# Shaping a minibinder against shikimate kinase

The target, a shikimate kinase from Bacillota: MLIALIGDSCTGKSSIAEQLRSSMAATVFSGKDYLRLAKDETTAAALFKEQLAAAVAGGAIVYVISEPEQLDLLPKGALRVLVTASLETIQRRFTERMHGTLPAPVADMLKRKHGRFEAGEYALRIDTDQMSAAEACSRILSISLQDKAE

The starting design, a 72-residue helical minibinder: MSKRAIIEIQDLLIEIIEKRGKPEGLEFIKDFFDDFEPDPKEIKIFKEIIKSDPDLSEDDKKKLLKLLDKLQ

This is the structural model for those sequences.
């Protein structure tokens, strides 16, 4: 099973991924972690694509995606989950990570990048303004079981 | 573009954070690289944070600044 958690930074994707890791014994990759698979970037990407494709057929991988170019690594059959939060929530969560300060250029960057993934096609859309990570994990697992029954 | 430098920056930041506890500016930069590739404006901000960090050794500053240059 391959689950892609897709969305802007600080939408709560990492908390959901941790819940899925615990519930499924899944391997979690985030962003550019796949570059650790080999010294050569092209080789690392190829090895990662092979692992993702194998996970569609069996096993369990969660891939956390925050940059649009990372979508190109996904094979057919990945369960695509959009994770959103309001810009206000994203900026607040980022400020908390930064111990109470949010530099204006970073706030502007978050605003410019907000909503970049919303136009895509997803099996599930999760708004973490409204839904906890545990509830989101349960929703994702429920849909995964339906896909297996088909 | 050297996406490899991002991994090297993350590894060095993890090592520094583990050795010295939790320097606030470095945790921010580490958390940023988990989610983003920085653009040139963001790289400039990170360089300023690193240069002004009171707890970072000059050797560690030099290593981090050299790796950030590889992203440009």
């Amino acid at each position: 099973m391959l689950i892609a958690l897709i969305g802007d930074s600080c939408t709560g994707k990492s908390s959901i991924a941790e819940q899925l890791r615990s519930s499924m014994a899944a391997t979690v990759f985030s962003g550019k972690d796949y570059l650790r698979l080999a010294k050569d970037e092209t080789t690392a990407a190829a090895l990662f694509k092979e692992q993702l494709a194998a996970a569609v057929a069996g096993g369990a991988i969660v891939y956390v995606i925050s940059e649009p170019e990372q979508l190109d690594l996904l094979p057919k059959g990945a369960l695509r989950v959009l994770v959103t939060a309001s810009l206000e929530t994203i900026q607040r969560r980022f400020t908390e990570r930064m111990h109470g300060t949010l530099p204006a250029p970073v706030a502007d960057m978050l605003k410019r990048k907000h909503g970049r993934f919303e136009a895509g096609e997803y099996a599930l859309r999760i708004d973490t303004d409204q839904m906890s990570a545990a509830e989101a994990c349960s929703r994702i697992l429920s849909i995964s079981l339906q896909d297996k029954a088909e | 573009m050297s996406k490899r430098a991002i991994i090297e920056i993350q590894d060095l930041l993890i090592e520094i954070i583990e050795k010295r506890g939790k320097p606030e500016g470095l945790e921010f930069i580490k958390d940023f690289f988990d989610d983003f590739e920085p653009d040139p404006k963001e790289i400039k901000i990170f360089k300023e944070i690193i240069k002004s960090d009171p707890d970072l050794s000059e050797d560690d500053k030099k290593k981090l600044l050299k790796l950030l240059d590889k992203l440009q």

The site spanned one stretch of the target around K32, D33, L35 and R36, loops bearing S9, S66 and E67, and a region from F94 to K113 that mixed nonpolar and basic side chains. All complexes were modelled, and the outcomes were predicted from those models rather than measured. Each variant was made from the best design so far, initially the starting design, which the model could not place reliably on the target.

## The binder's helices and the loop after helix 2

M1L+R4K left the prediction essentially unchanged. Both swaps preserved the chemistry of the binder's N-terminus, one nonpolar and one basic, and the binding mode remained uncertain.

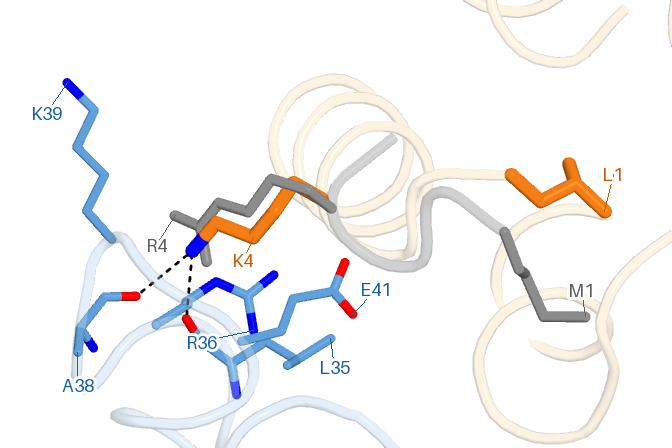
M1L and R4K near target L35, R36 and E41, with old side chains in gray, new ones in orange and target residues in blue. Dashes in these pictures mark polar contacts in a single prediction; the description keeps to bonds found in a majority of the models.

I7L+D31E came out about level with the start. Here the model did settle on a placement, with L7 in helix 1 against target L35 and R36, and E31 in helix 2 forming a salt bridge to target R97. These contacts brought no clear predicted advantage, and neither swap was kept.

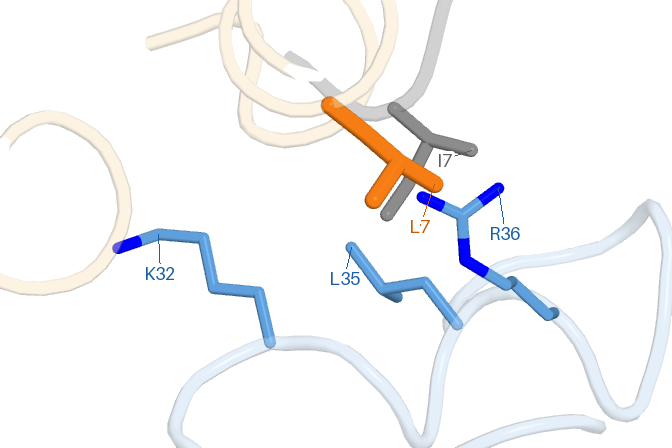
I7L beside target K32, L35 and R36.

For F33Y+D34Q+I45V, the predicted effect was neutral. Helix 2 gained a hydroxyl and lost a negative charge, and a side chain in helix 3 became shorter, but no dependable interface emerged.

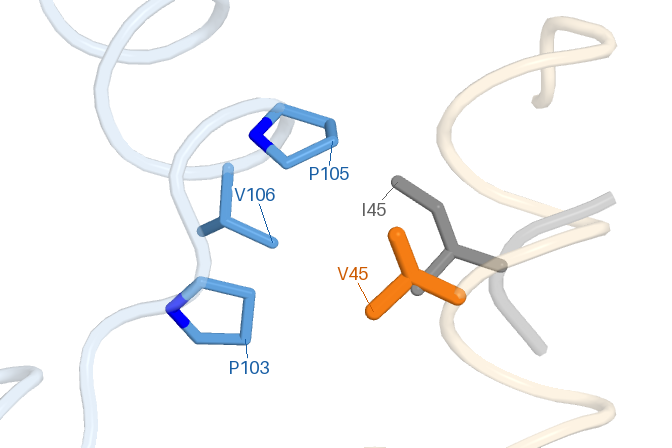
I45V near target P103, P105 and V106.

E24D+F36I+E42Q came out behind in the prediction. It shortened an acid in helix 2, removed an aromatic ring from the following loop and neutralized an acid in helix 3. With neither design reliably placed, contacts could not explain the decline.

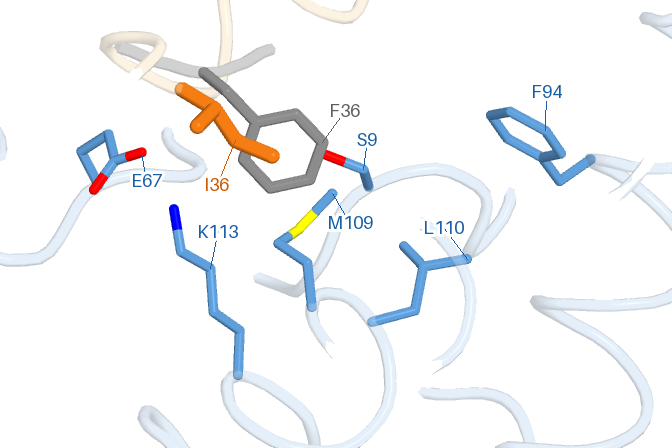
F36I among target S9, F94, M109 and K113.

I6R+F36V was expected to reduce affinity. A charged side chain replaced a nonpolar one in helix 1, and loop position 36 again received a beta-branched residue. That shape may have suited the loop poorly, but the placement stayed uncertain, and the starting design remained the best so far.

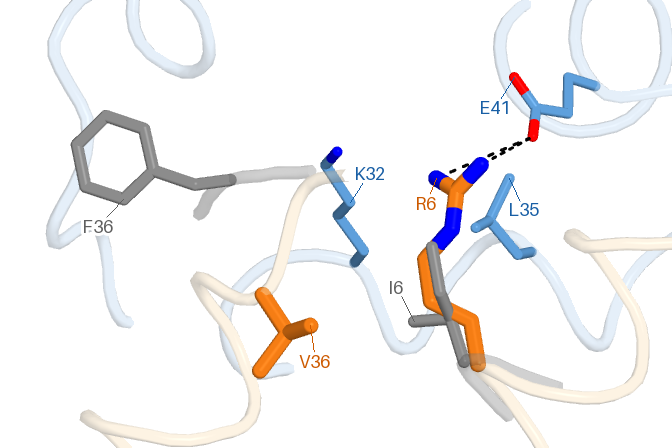
I6R and F36V with target K32, L35 and E41, the old binder overlaid on the new pose.

With I7V+K41R, the modelled interface improved greatly, and this became the best design so far. The binder now had a defined position, with the small nonpolar V7 resting against target L35. R41 in helix 3 lay near target R112, a pairing of like charges that offered no obvious benefit. The fit of valine seemed the likelier explanation, although neither swap was tested alone.

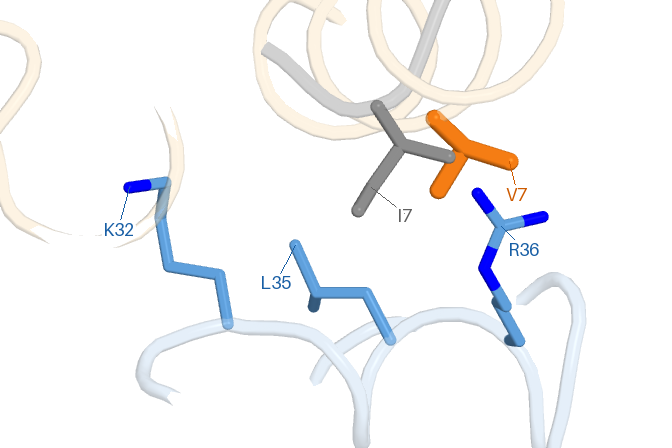
I7V beside target K32, L35 and R36.

## Charged contacts on helices 3 and 1

E42L+I45Y was less likely to bind, by the model. Binder E42 had lain against target M109 and formed a salt bridge with K113, despite the nearby acid E67. Leucine could not make that bridge and met target P105 and V106 instead. Binder I45 had covered P105, V106 and M109, whereas the larger tyrosine reached P103. The binder shifted, and although its R4 gained hydrogen bonds to the target backbone, its I6 and F28 lost packing.

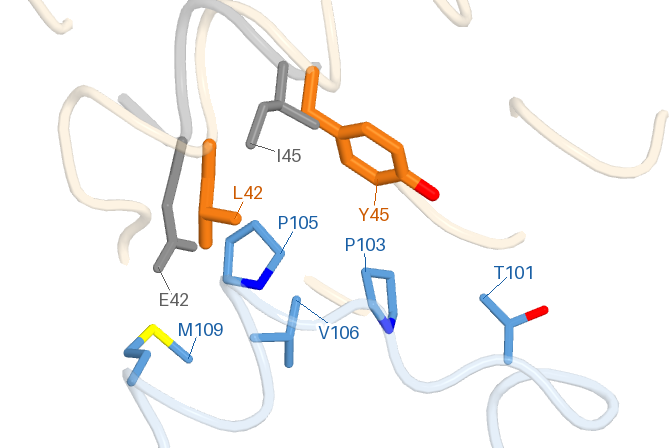
E42L and I45Y near target P103, P105, V106 and M109, the old binder overlaid on the new pose.

The predicted effect of D11R+F33M was strongly negative. Reversing the charge at binder position 11 removed a salt bridge to target R36, and the arginine instead hydrogen-bonded to the backbone of L35, A38 and K39. Binder M33 lacked the backbone hydrogen bond that F33 had made to target K32, and the whole binder moved. The new bonds apparently could not make up for the lost charge pair and original seating.

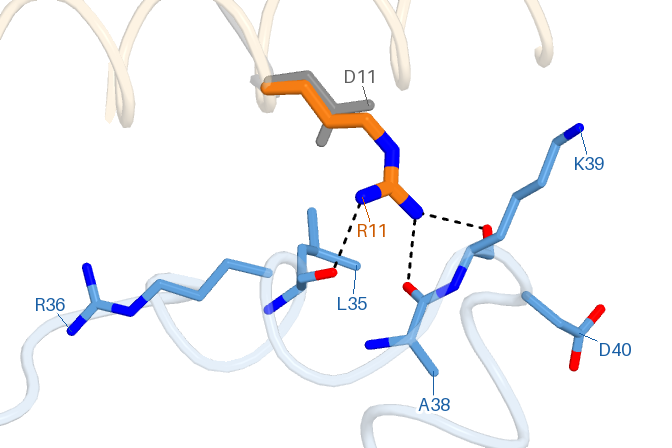
D11R near target L35, R36, A38 and K39, the old binder overlaid on the new pose.

## Helix 2 and its adjoining loop

F36W+E37M came out far behind in the prediction. In the binder's loop, F36 had made a backbone hydrogen bond to target K32, and E37 had lain against target E67. After the swaps, the model could no longer place the binder reliably, perhaps because tryptophan was too bulky there.

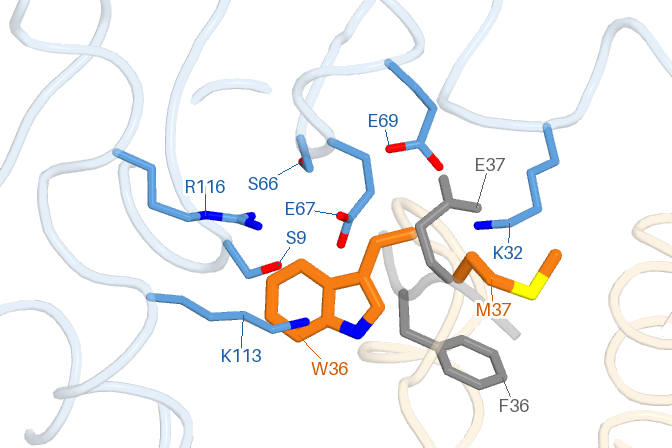
F36W and E37M among target K32, S66, E67 and K113.

F36L+E37S was expected to enhance affinity, and both swaps were carried forward. Binder L36 kept the backbone bond to target K32 and added nonpolar contact with M109. Binder E37 had been close to the target acids E67 and E69, whereas the small, neutral serine only grazed E67 and K113. Better packing, less repulsion or both may have outweighed the loss of contact between binder I49 and target F94.

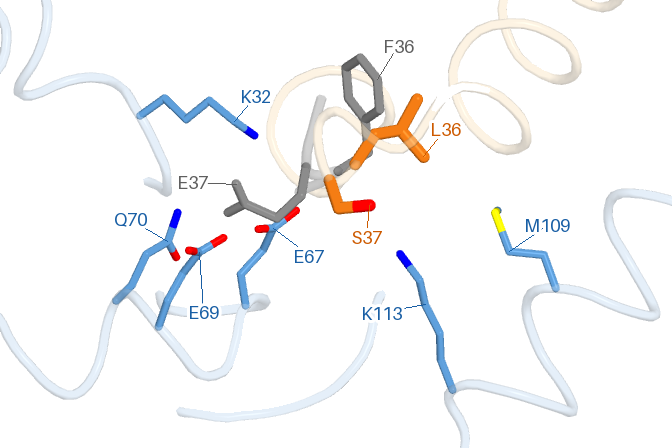
F36L and E37S near target K32, E67, E69 and M109.

With G25Q+F32M+D34Q, the modelled interface deteriorated sharply. Binder Q25 gained a hydrogen bond to target H99, but M32 retained only S9 and F94 of the phenylalanine's target partners, losing M109. Binder Q34 bonded to target D33 and gave up a backbone bond to K32. Binder L36 also left M109, so poorer coverage of that methionine may have contributed.

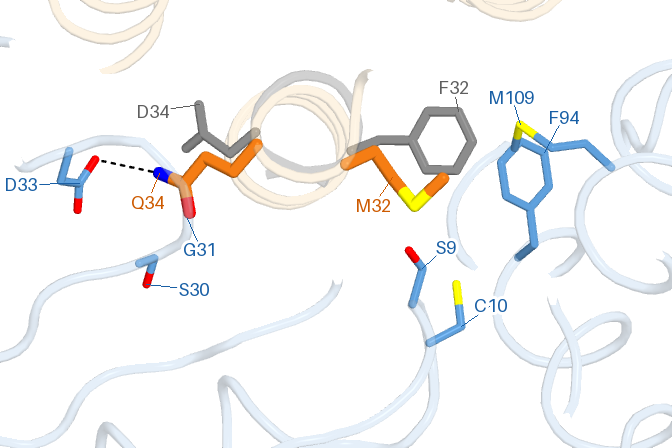
F32M and D34Q among target S9, S30, D33, F94 and M109.

## The edges of the interface

K3V+R41S made little difference to the prediction and was not kept. Binder V3 still lay against target L35 and E41, without the lysine's hydrogen bonds to the backbone of A38 and K39. Serine at 41 removed the like charge near target R112 and made no lasting contact. Either the effects offset each other or neither mattered much.

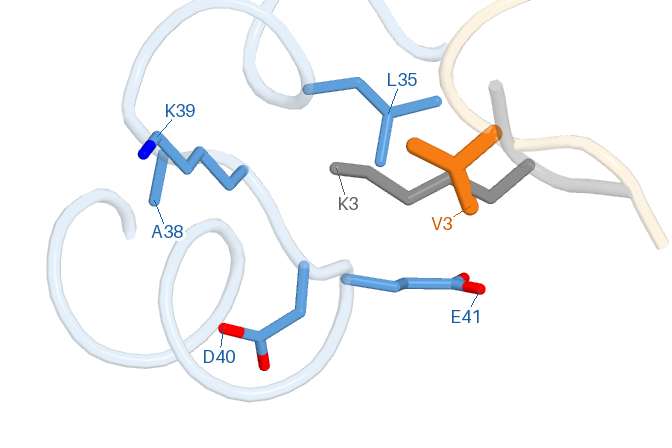
K3V beside target L35, A38, K39 and E41.

D53L+D55E was much less likely to bind, by the model. In the loop after helix 3, L53 pressed on target M98, which the aspartate had only brushed, and E55 preserved a hydrogen bond to target H99. These local contacts did not explain the decline, though contacts also changed in helix 1, where binder K3 left target E41 for K32 and E69.

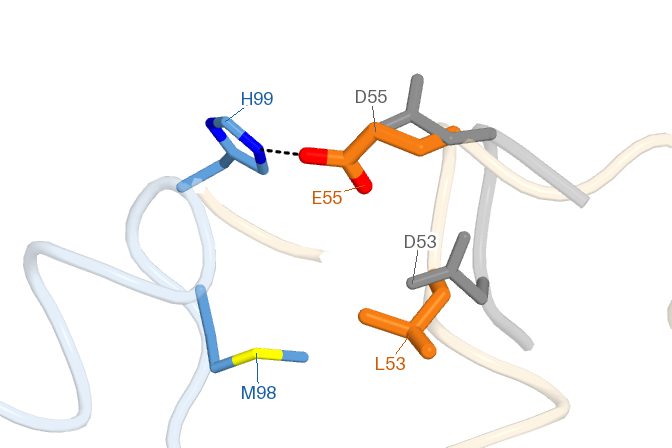
D53L and D55E beside target M98 and H99.

## Around target G31, K32 and D33

Q10M+D31Q+S52A came out ahead in the prediction and became the best design so far. The swapped residues did little directly: M10 skimmed target D33 and R36, Q31 remained at the fringe of target S14, and A52, like the serine, had no stable partner. Binder D34, however, gained hydrogen bonds to the backbone of target G31 and K32 and settled against G31. The benefit may thus have been indirect, and it could not be assigned to one swap.

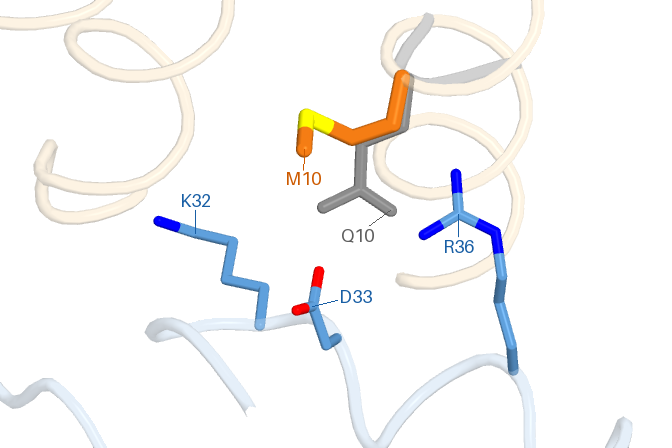
Q10M near target K32, D33 and R36.

I6V+F33Y had a negative predicted effect. Binder I6 had rested on target K32 and L35, which the shorter valine scarcely reached. Binder Y33 gained a backbone bond to K32 and M10 packed more closely, but D34 lost its recently acquired bonds to the target backbone. Either loss could have accounted for the result.

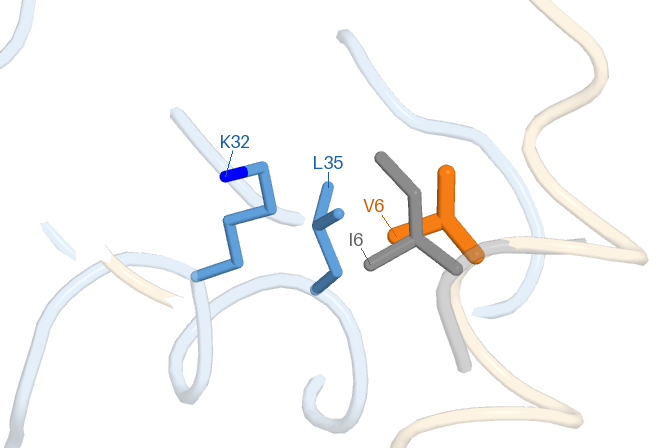
I6V beside target K32 and L35.

D34Q+I45V was expected to reduce affinity substantially. Glutamine removed a like charge beside target D33 and hydrogen-bonded to it, but of the aspartate's bonds to G31 and K32, it kept only a backbone link to K32. Binder V45 still met target P105 and M109 and added V106, which made D34Q the likelier cause. Both swaps had appeared in an early neutral variant, but at that stage there had been no defined interface to disturb.

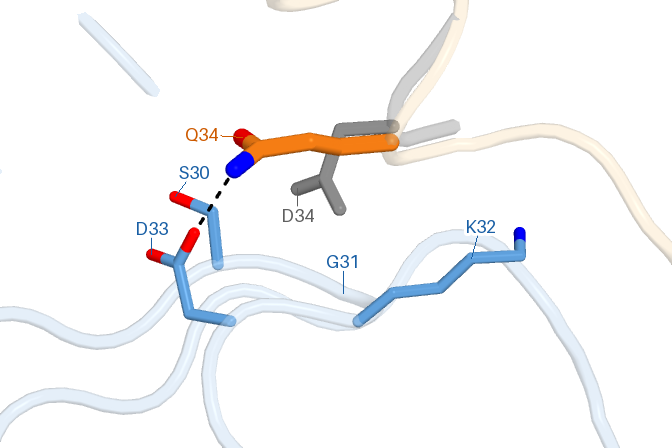
D34Q beside target S30, G31, K32 and D33.

## The interface as a whole

The best design overall carried I7V+Q10M+D31Q+F36L+E37S+K41R+S52A. It came out far ahead of the start in the prediction, with a confidently modelled interface.

Its sequence: MSKRAIVEIMDLLIEIIEKRGKPEGLEFIKQFFDDLSPDPREIKIFKEIIKADPDLSEDDKKKLLKLLDKLQ

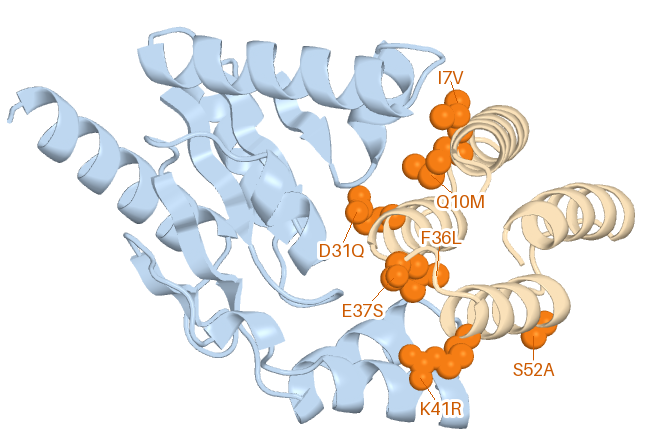
The final complex, with the target in pale blue, the binder in pale orange and side chains that differ from the start as orange spheres.

The predictions favored nonpolar coverage of two target surfaces. Binder I6 and V7 supplied aliphatic side chains for target L35. Across the site, the binder's aromatic F28 and F32 and aliphatic I29, L36, I45 and I49 covered target F94, M98, P105, V106 and M109. Binder acids supplied much of the polar recognition: D11 paired with target R36, E42 with K113, D34 with the backbone of G31 and K32, D35 with S9 and S66, and D55 with H99. In the loop after helix 2, the model preferred leucine at 36 together with a small, neutral residue at 37, next to target E67.

The predictions disfavored variants that reversed the charge at binder position 11, removed the acid at 34 or 42 from an established interface, shortened I6, replaced the ring at 32, put a bulkier aromatic at 36 or 45, or altered D53 and D55 together. Because these swaps always came in combination, each single-position preference remained an inference.